# Changing a minibinder against an Aeromonas simiae Dabb protein

The target was a Dabb family protein from Aeromonas simiae, or possibly one domain of it. Its binding site was mostly helical, bordered by strand and loop residues, and mixed hydrophobic side chains with polar and charged ones.

Target sequence: MIRQILLIEFAPATQSAEVAALRSAFLALPRQVPGVLSVECGIGDRPQEQGFSHSVLLTFADEAARLRCLNHPDRLALEAQLSRCTSRLAVFDYTLYPDDRVGTEQGG

Starting 65-residue minibinder: MSEEEAERRELREFFPDTKDRIRKLSEKLEAVEKSENFDEREEHSILMLLRLQYTNAKSIAKALQ

Predicted structure:
């Protein structure tokens, strides 16, 4: 499994409708691109030091799925839209190995 | 055709398209820089897209190794 984290700081003039459109576009990717397993969109609701206000976490089945997504017309259009209203964007991709996670079998 | 062969063919198809997008973005950047009404936000947008496409191209090349 491969994960991609985006941290987004929107330009001051960005409208709520633009943010909502980007959220909808990200959330649509699992239905559009084979191998995109999940997408999670977050809004920062706690004090933070670095000024990012929004996050997106994508999960891909494997590297082929990740590249299929990054080169898909809907993802490319989303990136163009994002680039027009973003002041700063940080992107971090990593392989999630089984040994790099710990969970409990008893969720409660 | 095996699943692995299909995936490698798919990756090979991404490479020319990515290089073409980088070329077109570079041409757009040049046009923005030459414009009488230089738009700093448009330049920033193009530079962000170039950053994303260079990383994409590098990933494709590594996957084809």
């Amino acid at each position: 499994m491969i994960r991609q984290i985006l941290l987004i700081e929107f330009a001051p003039a960005t409208q709520s409708a633009e943010v909502a459109a980007l959220r909808s576009a990200f959330l649509a990717l699992p239905r559009q691109v084979p191998g995109v397993l999940s997408v999670e969109c977050g809004i920062g609701d706690r004090p933070q030091e670095q000024g990012f206000s929004h996050s997106v976490l994508l999960t891909f089945a494997d590297e082929a799925a990740r590249l299929r997504c990054l080169n898909h017309p809907d993802r490319l259009a989303l990136e163009a839209q994002l680039s027009r209203c973003t002041s700063r964007l940080a992107v971090f991709d990593y392989t999630l190995y089984p040994d790099d996670r710990v969970g409990t079998e008893q969720g409660g | 055709m095996s699943e692995e062969e299909a995936e490698r063919r798919e990756l090979r198809e991404f490479f020319p398209d990515t290089k073409d997008r980088i070329r077109k973005l570079s041409e757009k950047l040049e046009a923005v820089e030459k414009s009488e009404n230089f738009d700093e936000r448009e330049e920033h947008s193009i530079l962000m897209l170039l950053r994303l496409q260079y990383t994409n191209a590098k990933s494709i090349a590594k996957a084809l190794q």

The binder's first helix lay against the target around L67, R68 and N71, while its second ran from the target's S83 and L89 toward R66. Each change was made on the best design so far, called the template, and judged against it. All structures and binding effects described here were computed predictions, not measurements.

1. The verdict on F14A was reduced predicted binding. In the binder's first helix, F14 had rested against the target's L67, R68 and N71, whereas alanine reached only N71. The broad ring probably mattered because it covered a leucine and the hydrocarbon stem of an arginine, which a methyl group was too small to do. The template kept F14.

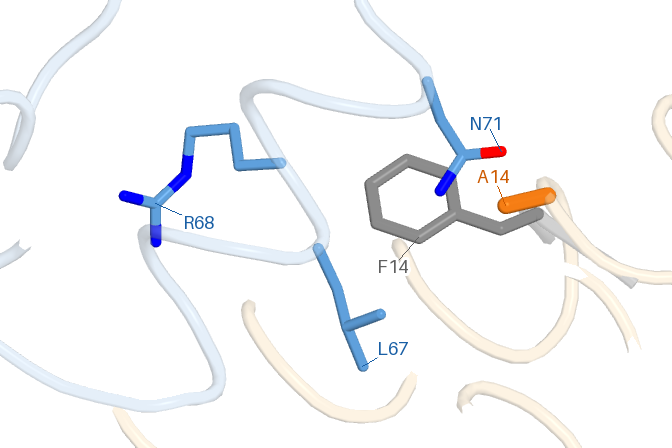
F14A beside target residues L67, R68 and N71, with the old side chain in gray, the new one in orange and the target's residues in blue. Dashes in these pictures mark polar contacts in a single prediction; the text follows the consensus of the predictions, so the two can differ.

2. With R21K introduced, predicted affinity fell sharply. The binder's R21, also in the first helix, had hydrogen-bonded to the target's N71 and leaned on L76. Lysine preserved the charge but made no lasting contact, suggesting that arginine's reach and flat, hydrogen-bonding tip were what counted. The change was dropped.

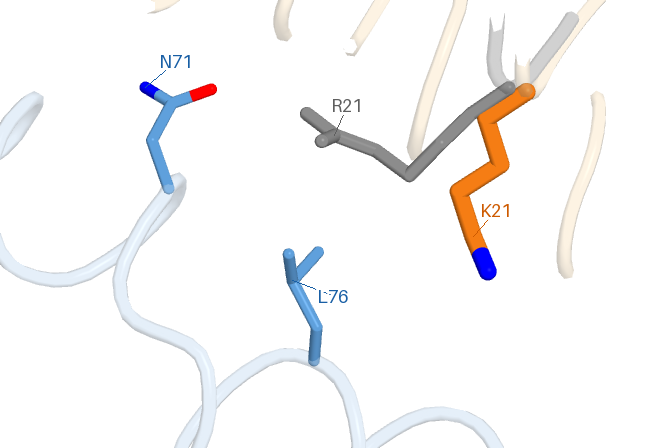
R21K with the target's N71 and L76.

3. Incorporating S59A was predicted to leave affinity about the same. This serine in the binder's second helix had hydrogen-bonded to the target's R66, while alanine only grazed E63, R66 and L67. The bond was apparently worth little, as often happens where water can replace a partner. The template stayed as it was.

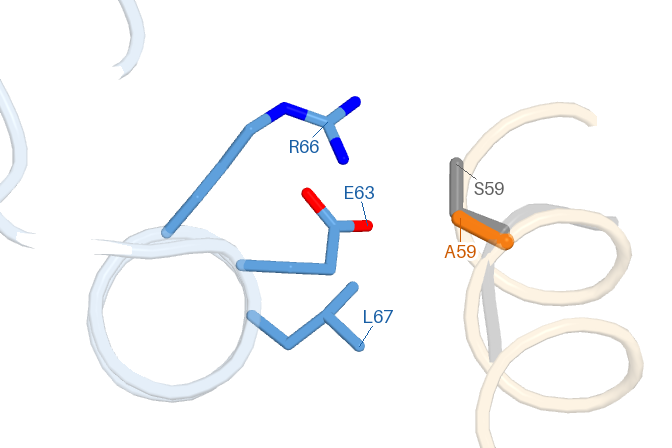
S59A with the target's E63, R66 and L67.

4. When L52K was present, the binder's modeled hold loosened. Midway along its second helix, L52 had packed against the target's E79 and L89. Lysine formed a salt bridge with E79, but left L89 and came near the target's positive R75. Elsewhere, the binder's R51 lost its hydrogen bond to the L89 backbone, while its I60 gained contact with the target's L67. The gains apparently did not cover the losses, and leucine stayed.

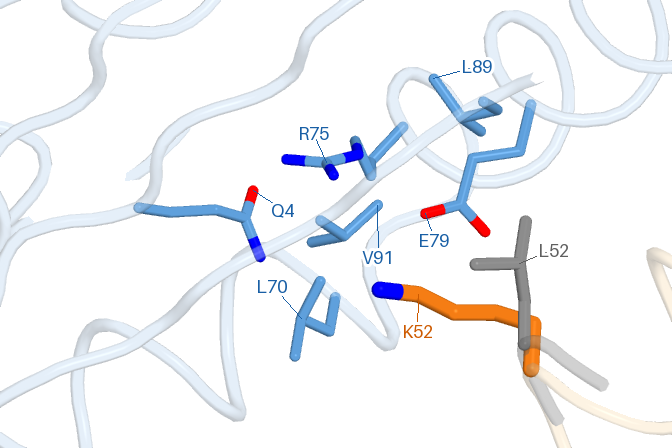
L52K among target residues including R75, E79 and L89.

5. Consider L49F, which greatly worsened predicted binding. The binder's L49 had lain against the target's helix at E79, A80 and S83. With phenylalanine, the binder could not be placed reliably, so there were no new contacts to interpret. A rigid ring may have been hard to fit between the helices. The change was discarded.

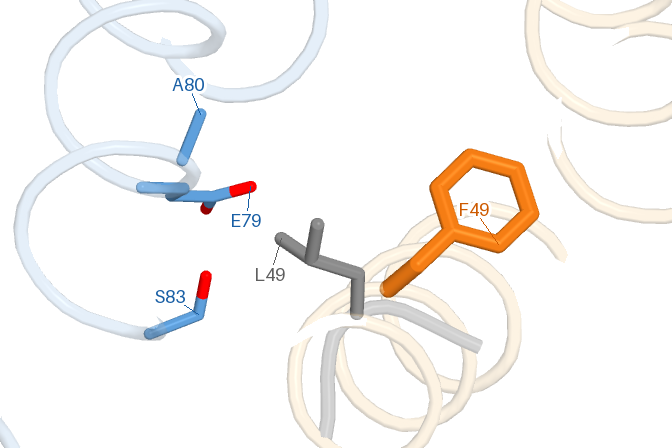
L49F laid onto the template's pose, with the target's E79, A80 and S83.

6. The change modeled here was M48P, and it appeared to impair binding severely. The binder's M48 had nestled against the target's S83, T86 and L89, but the new design had no dependable bound position. Proline lacks both methionine's reach and the backbone hydrogen that a helix relies on, so it probably removed packing and distorted the second helix. Methionine was retained.

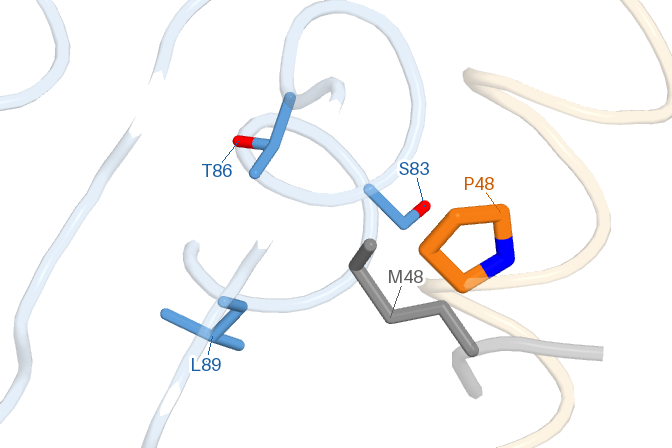
M48P laid onto the template's pose, with the target's S83, T86 and L89.

7. For L52V, the computed verdict was reduced binding. Valine only brushed the target's E79 and no longer met L89. It is hydrophobic like leucine but a carbon shorter, which suggested that the position needed length as well as a nonpolar surface. The template was unchanged.

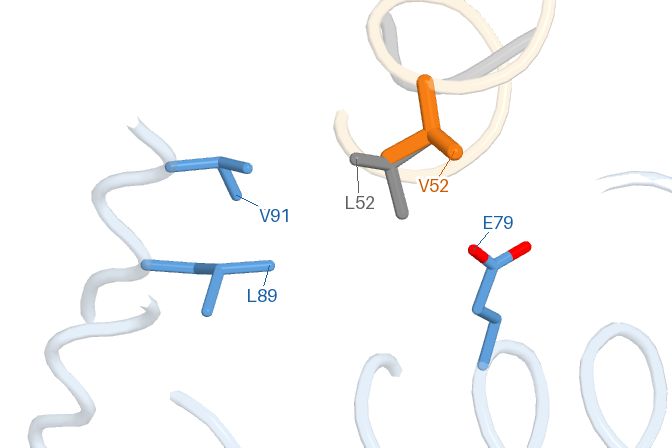
L52V with the target's E79, L89 and V91.

8. With L52N in place, predicted affinity dropped steeply. Asparagine hardly reached the target's E79 and gave up L89. The binder's S59 also lost its bond to the target's R66, although its I60 picked up the target's L67. A polar amide was probably a poor substitute for leucine beside a hydrophobic strand residue, and it was not kept.

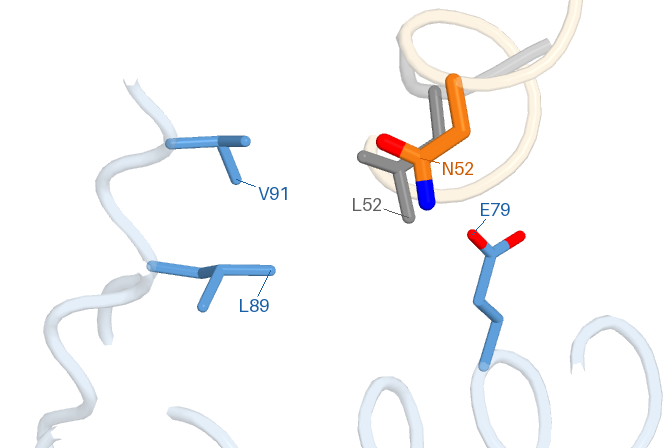
L52N with the target's E79, L89 and V91.

9. Incorporating F14Y made little difference to predicted affinity. Tyrosine covered the target's L67, R68 and N71 just as phenylalanine had. The shared ring seemed to do the work, with no evident benefit from the added hydroxyl, and the template kept phenylalanine.

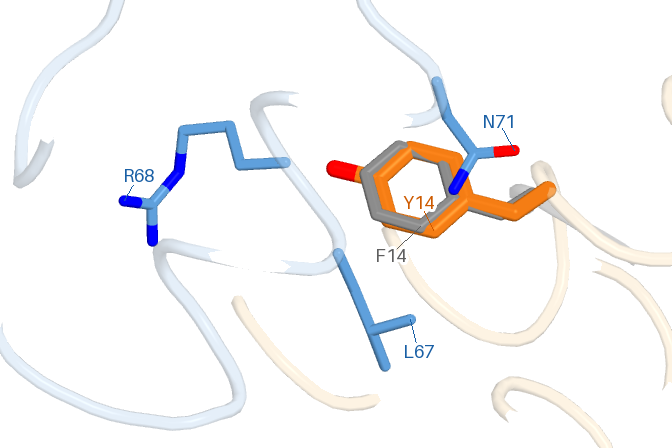
F14Y with the target's L67, R68 and N71.

10. Once L52H was present, the binder's predicted grip weakened greatly. Histidine merely skimmed the target's E79, L89 and V91. The binder's R51 lost its bond to the L89 backbone, while its I60 again met the target's L67. A flat, polar ring apparently could not fill the space as leucine did, so the change was set aside.

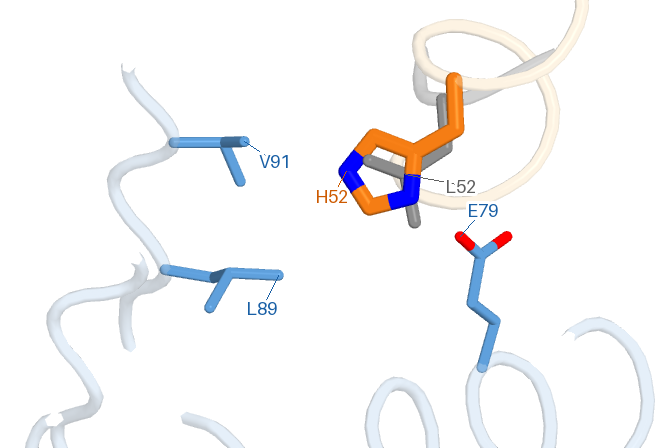
L52H with the target's E79, L89 and V91.

11. Consider S59D, which improved predicted binding. Where serine had offered the target's R66 a hydrogen bond, aspartate formed a salt bridge. It also sat near the target's negative E63, but attraction to the arginine seemed to outweigh that repulsion. This design became the template.

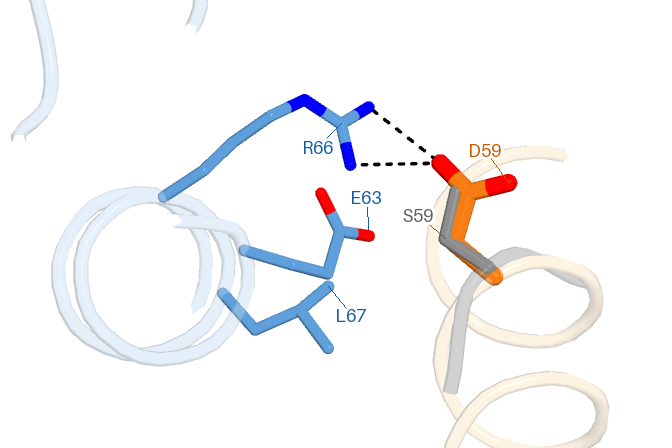
S59D with the target's E63, R66 and L67.

12. Modeled in this case was E43R, and it appeared to enhance binding. Neither glutamate nor arginine at this spot, early in the binder's second helix, touched the target consistently, so the contacts did not explain the gain. An effect on overall charge or on the binder's own fold was possible. R43 was carried forward alongside D59.

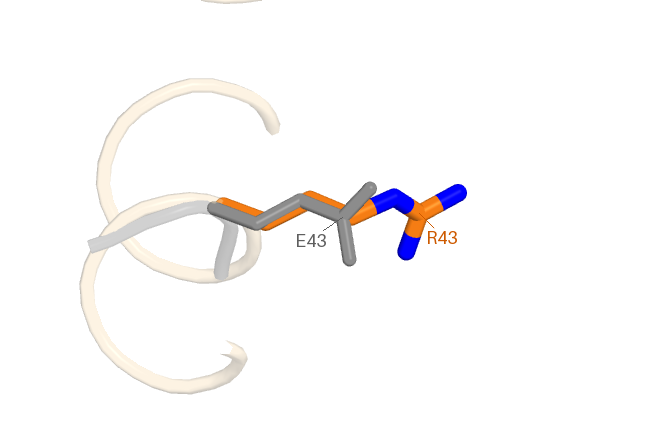
E43R, with no target residue near enough to be drawn.

13. The verdict on D59R was a large loss of predicted binding. The change removed the acid that had paired with the target's R66, and no reliable bound arrangement emerged. Setting one arginine beside another probably turned attraction into repulsion, despite the target's nearby E63. Aspartate stayed.

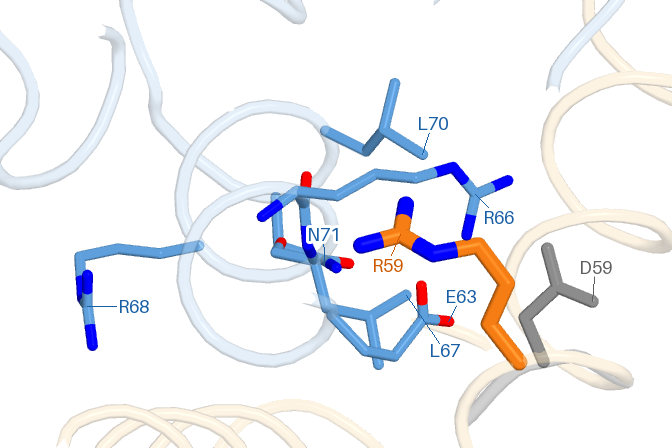
D59R laid onto the template's pose, with target residues including E63, R66 and L67.

14. With L49R introduced, computed affinity held roughly steady. Arginine still packed against the target's A80 and S83, though no longer against E79. Its flexible hydrocarbon stem may have stood in for leucine in a way that phenylalanine's ring could not. With no clear gain, the template kept leucine.

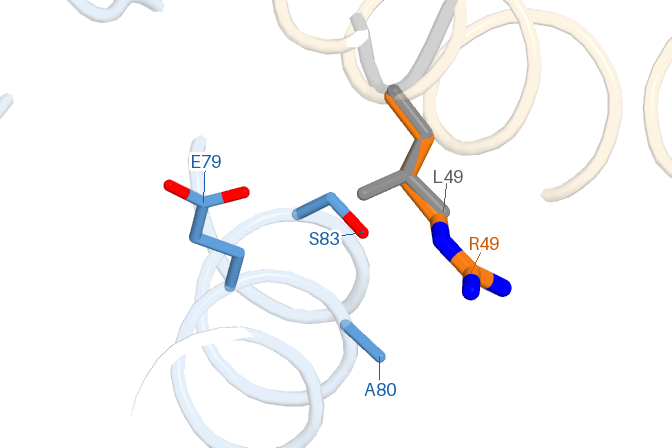
L49R with the target's E79, A80 and S83.

15. Incorporating S45D was predicted to cut affinity sharply. In the binder's second helix, S45 had hydrogen-bonded to both the side chain and backbone of the target's S83. Aspartate still touched S83 but made neither bond, plausibly because it cannot donate a hydrogen as serine can. The binder's H44 and M48 also lost their contacts with the target's T86. New packing of its H44 and I60 against the target's S87 and L67, respectively, did not compensate, and serine was retained.

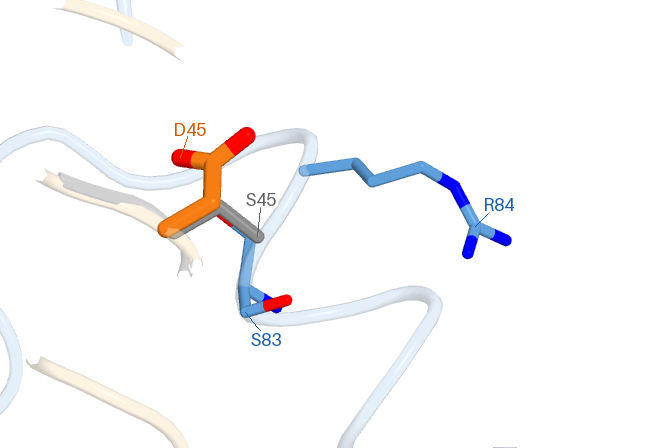
S45D with the target's S83 and R84.

16. When F14E was present, the binder's expected hold slackened. Like alanine, glutamate kept the target's N71 but lost L67 and R68. The binder's E10 also lost its packing and salt bridge with R68, and its L49 left the target's A80, although its N56 gained a bond to the target's L70 backbone. Even beside an arginine, a negative charge seemed no replacement for a ring. The change was dropped.

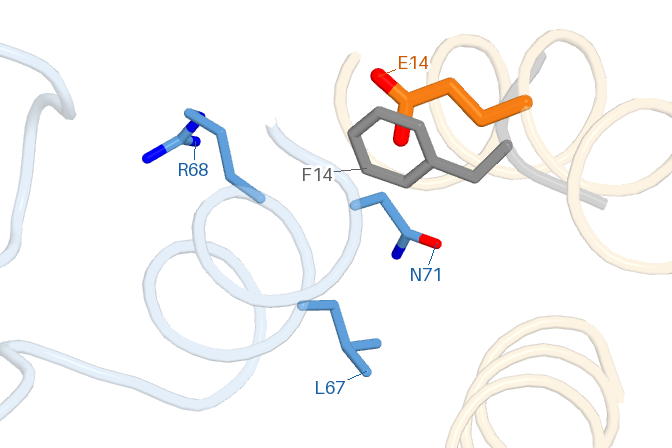
F14E with the target's L67, R68 and N71.

17. Consider M48S, which made predicted binding much worse. Serine only grazed the target's S83 and fell short of T86 and L89. The binder's H44 lost its bonds to the target's backbone at T86 and S87, while its I60 gained contact with the target's L67. Since serine disrupts helices less than proline, this suggested that methionine's packing mattered in itself. The template kept M48.

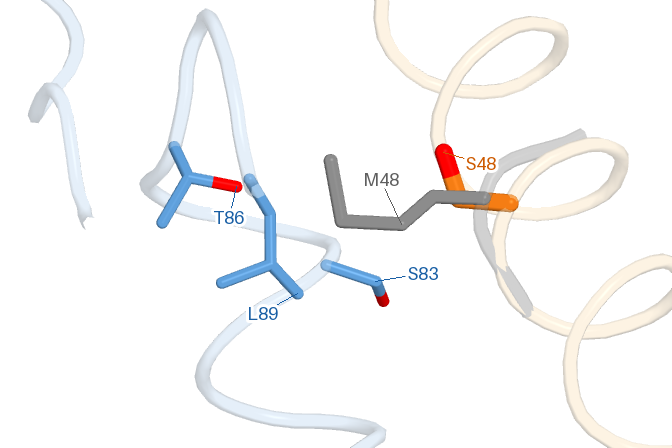
M48S with the target's S83, T86 and L89.

18. What was modeled here was D59K, and it appeared to damage binding badly. Lysine removed the partner of the target's R66, and the binder could not be positioned with confidence. As with arginine, like-charge repulsion was the likely cause, given that neutral serine and alanine had both allowed a bound complex. Aspartate was kept.

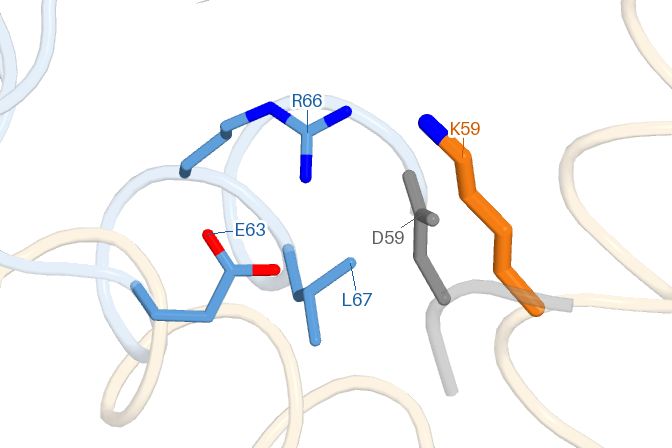
D59K laid onto the template's pose, with the target's E63, R66 and L67.

19. For N56E, the predicted verdict was greatly reduced binding. In the binder's second helix, N56 had hydrogen-bonded to the target's N71. The longer glutamate instead touched the target's L70 and formed a salt bridge with R66. Giving up N71 for an arginine already paired with the binder's D59 was apparently a poor trade, and the change was not adopted.

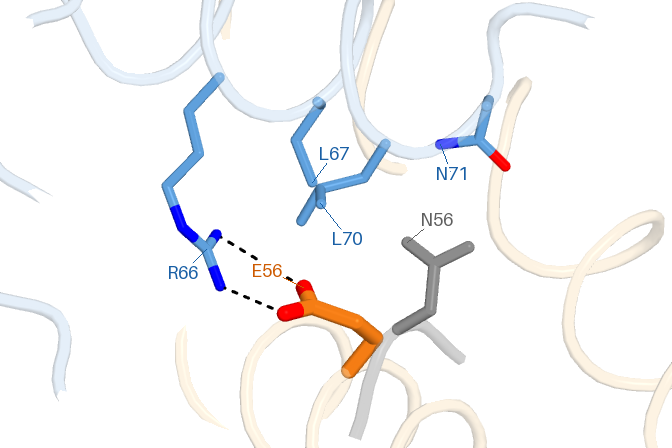
N56E with the target's R66, L67, L70 and N71.

The best design overall carried S59D and E43R. It was predicted to bind better than the starting design, and its interface was modeled with confidence.

Final sequence: MSEEEAERRELREFFPDTKDRIRKLSEKLEAVEKSENFDERERHSILMLLRLQYTNAKDIAKALQ

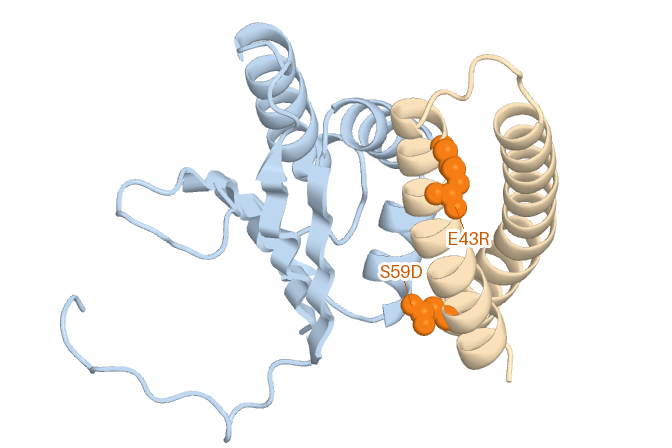
The whole final complex, with the target in pale blue, the binder in pale orange and the side chains changed by E43R and S59D as orange spheres.

Against this target, the predictions favored well-fitted hydrophobic side chains on the binder: an aromatic ring at position 14 over the target's L67 and R68, and methionine at 48 and leucine at 52 against the target's L89. Around them, they favored specific polar partners, with the binder's R21 and N56 bonding to the target's N71, its S45 to the target's S83, and its D59 pairing with the target's R66. Binder position 49 accepted leucine or arginine, and position 43 preferred arginine to glutamate for reasons that remained unclear.

The binder changes to avoid, by the same predictions, were a positive charge at 59, loss of the ring at 14, lysine at 21, proline or serine at 48, phenylalanine at 49, shorter or polar side chains at 52, and acids at 45 or 56. A new salt bridge was favored where it replaced a dispensable contact, but not where it displaced snug packing or a bond to the target's N71.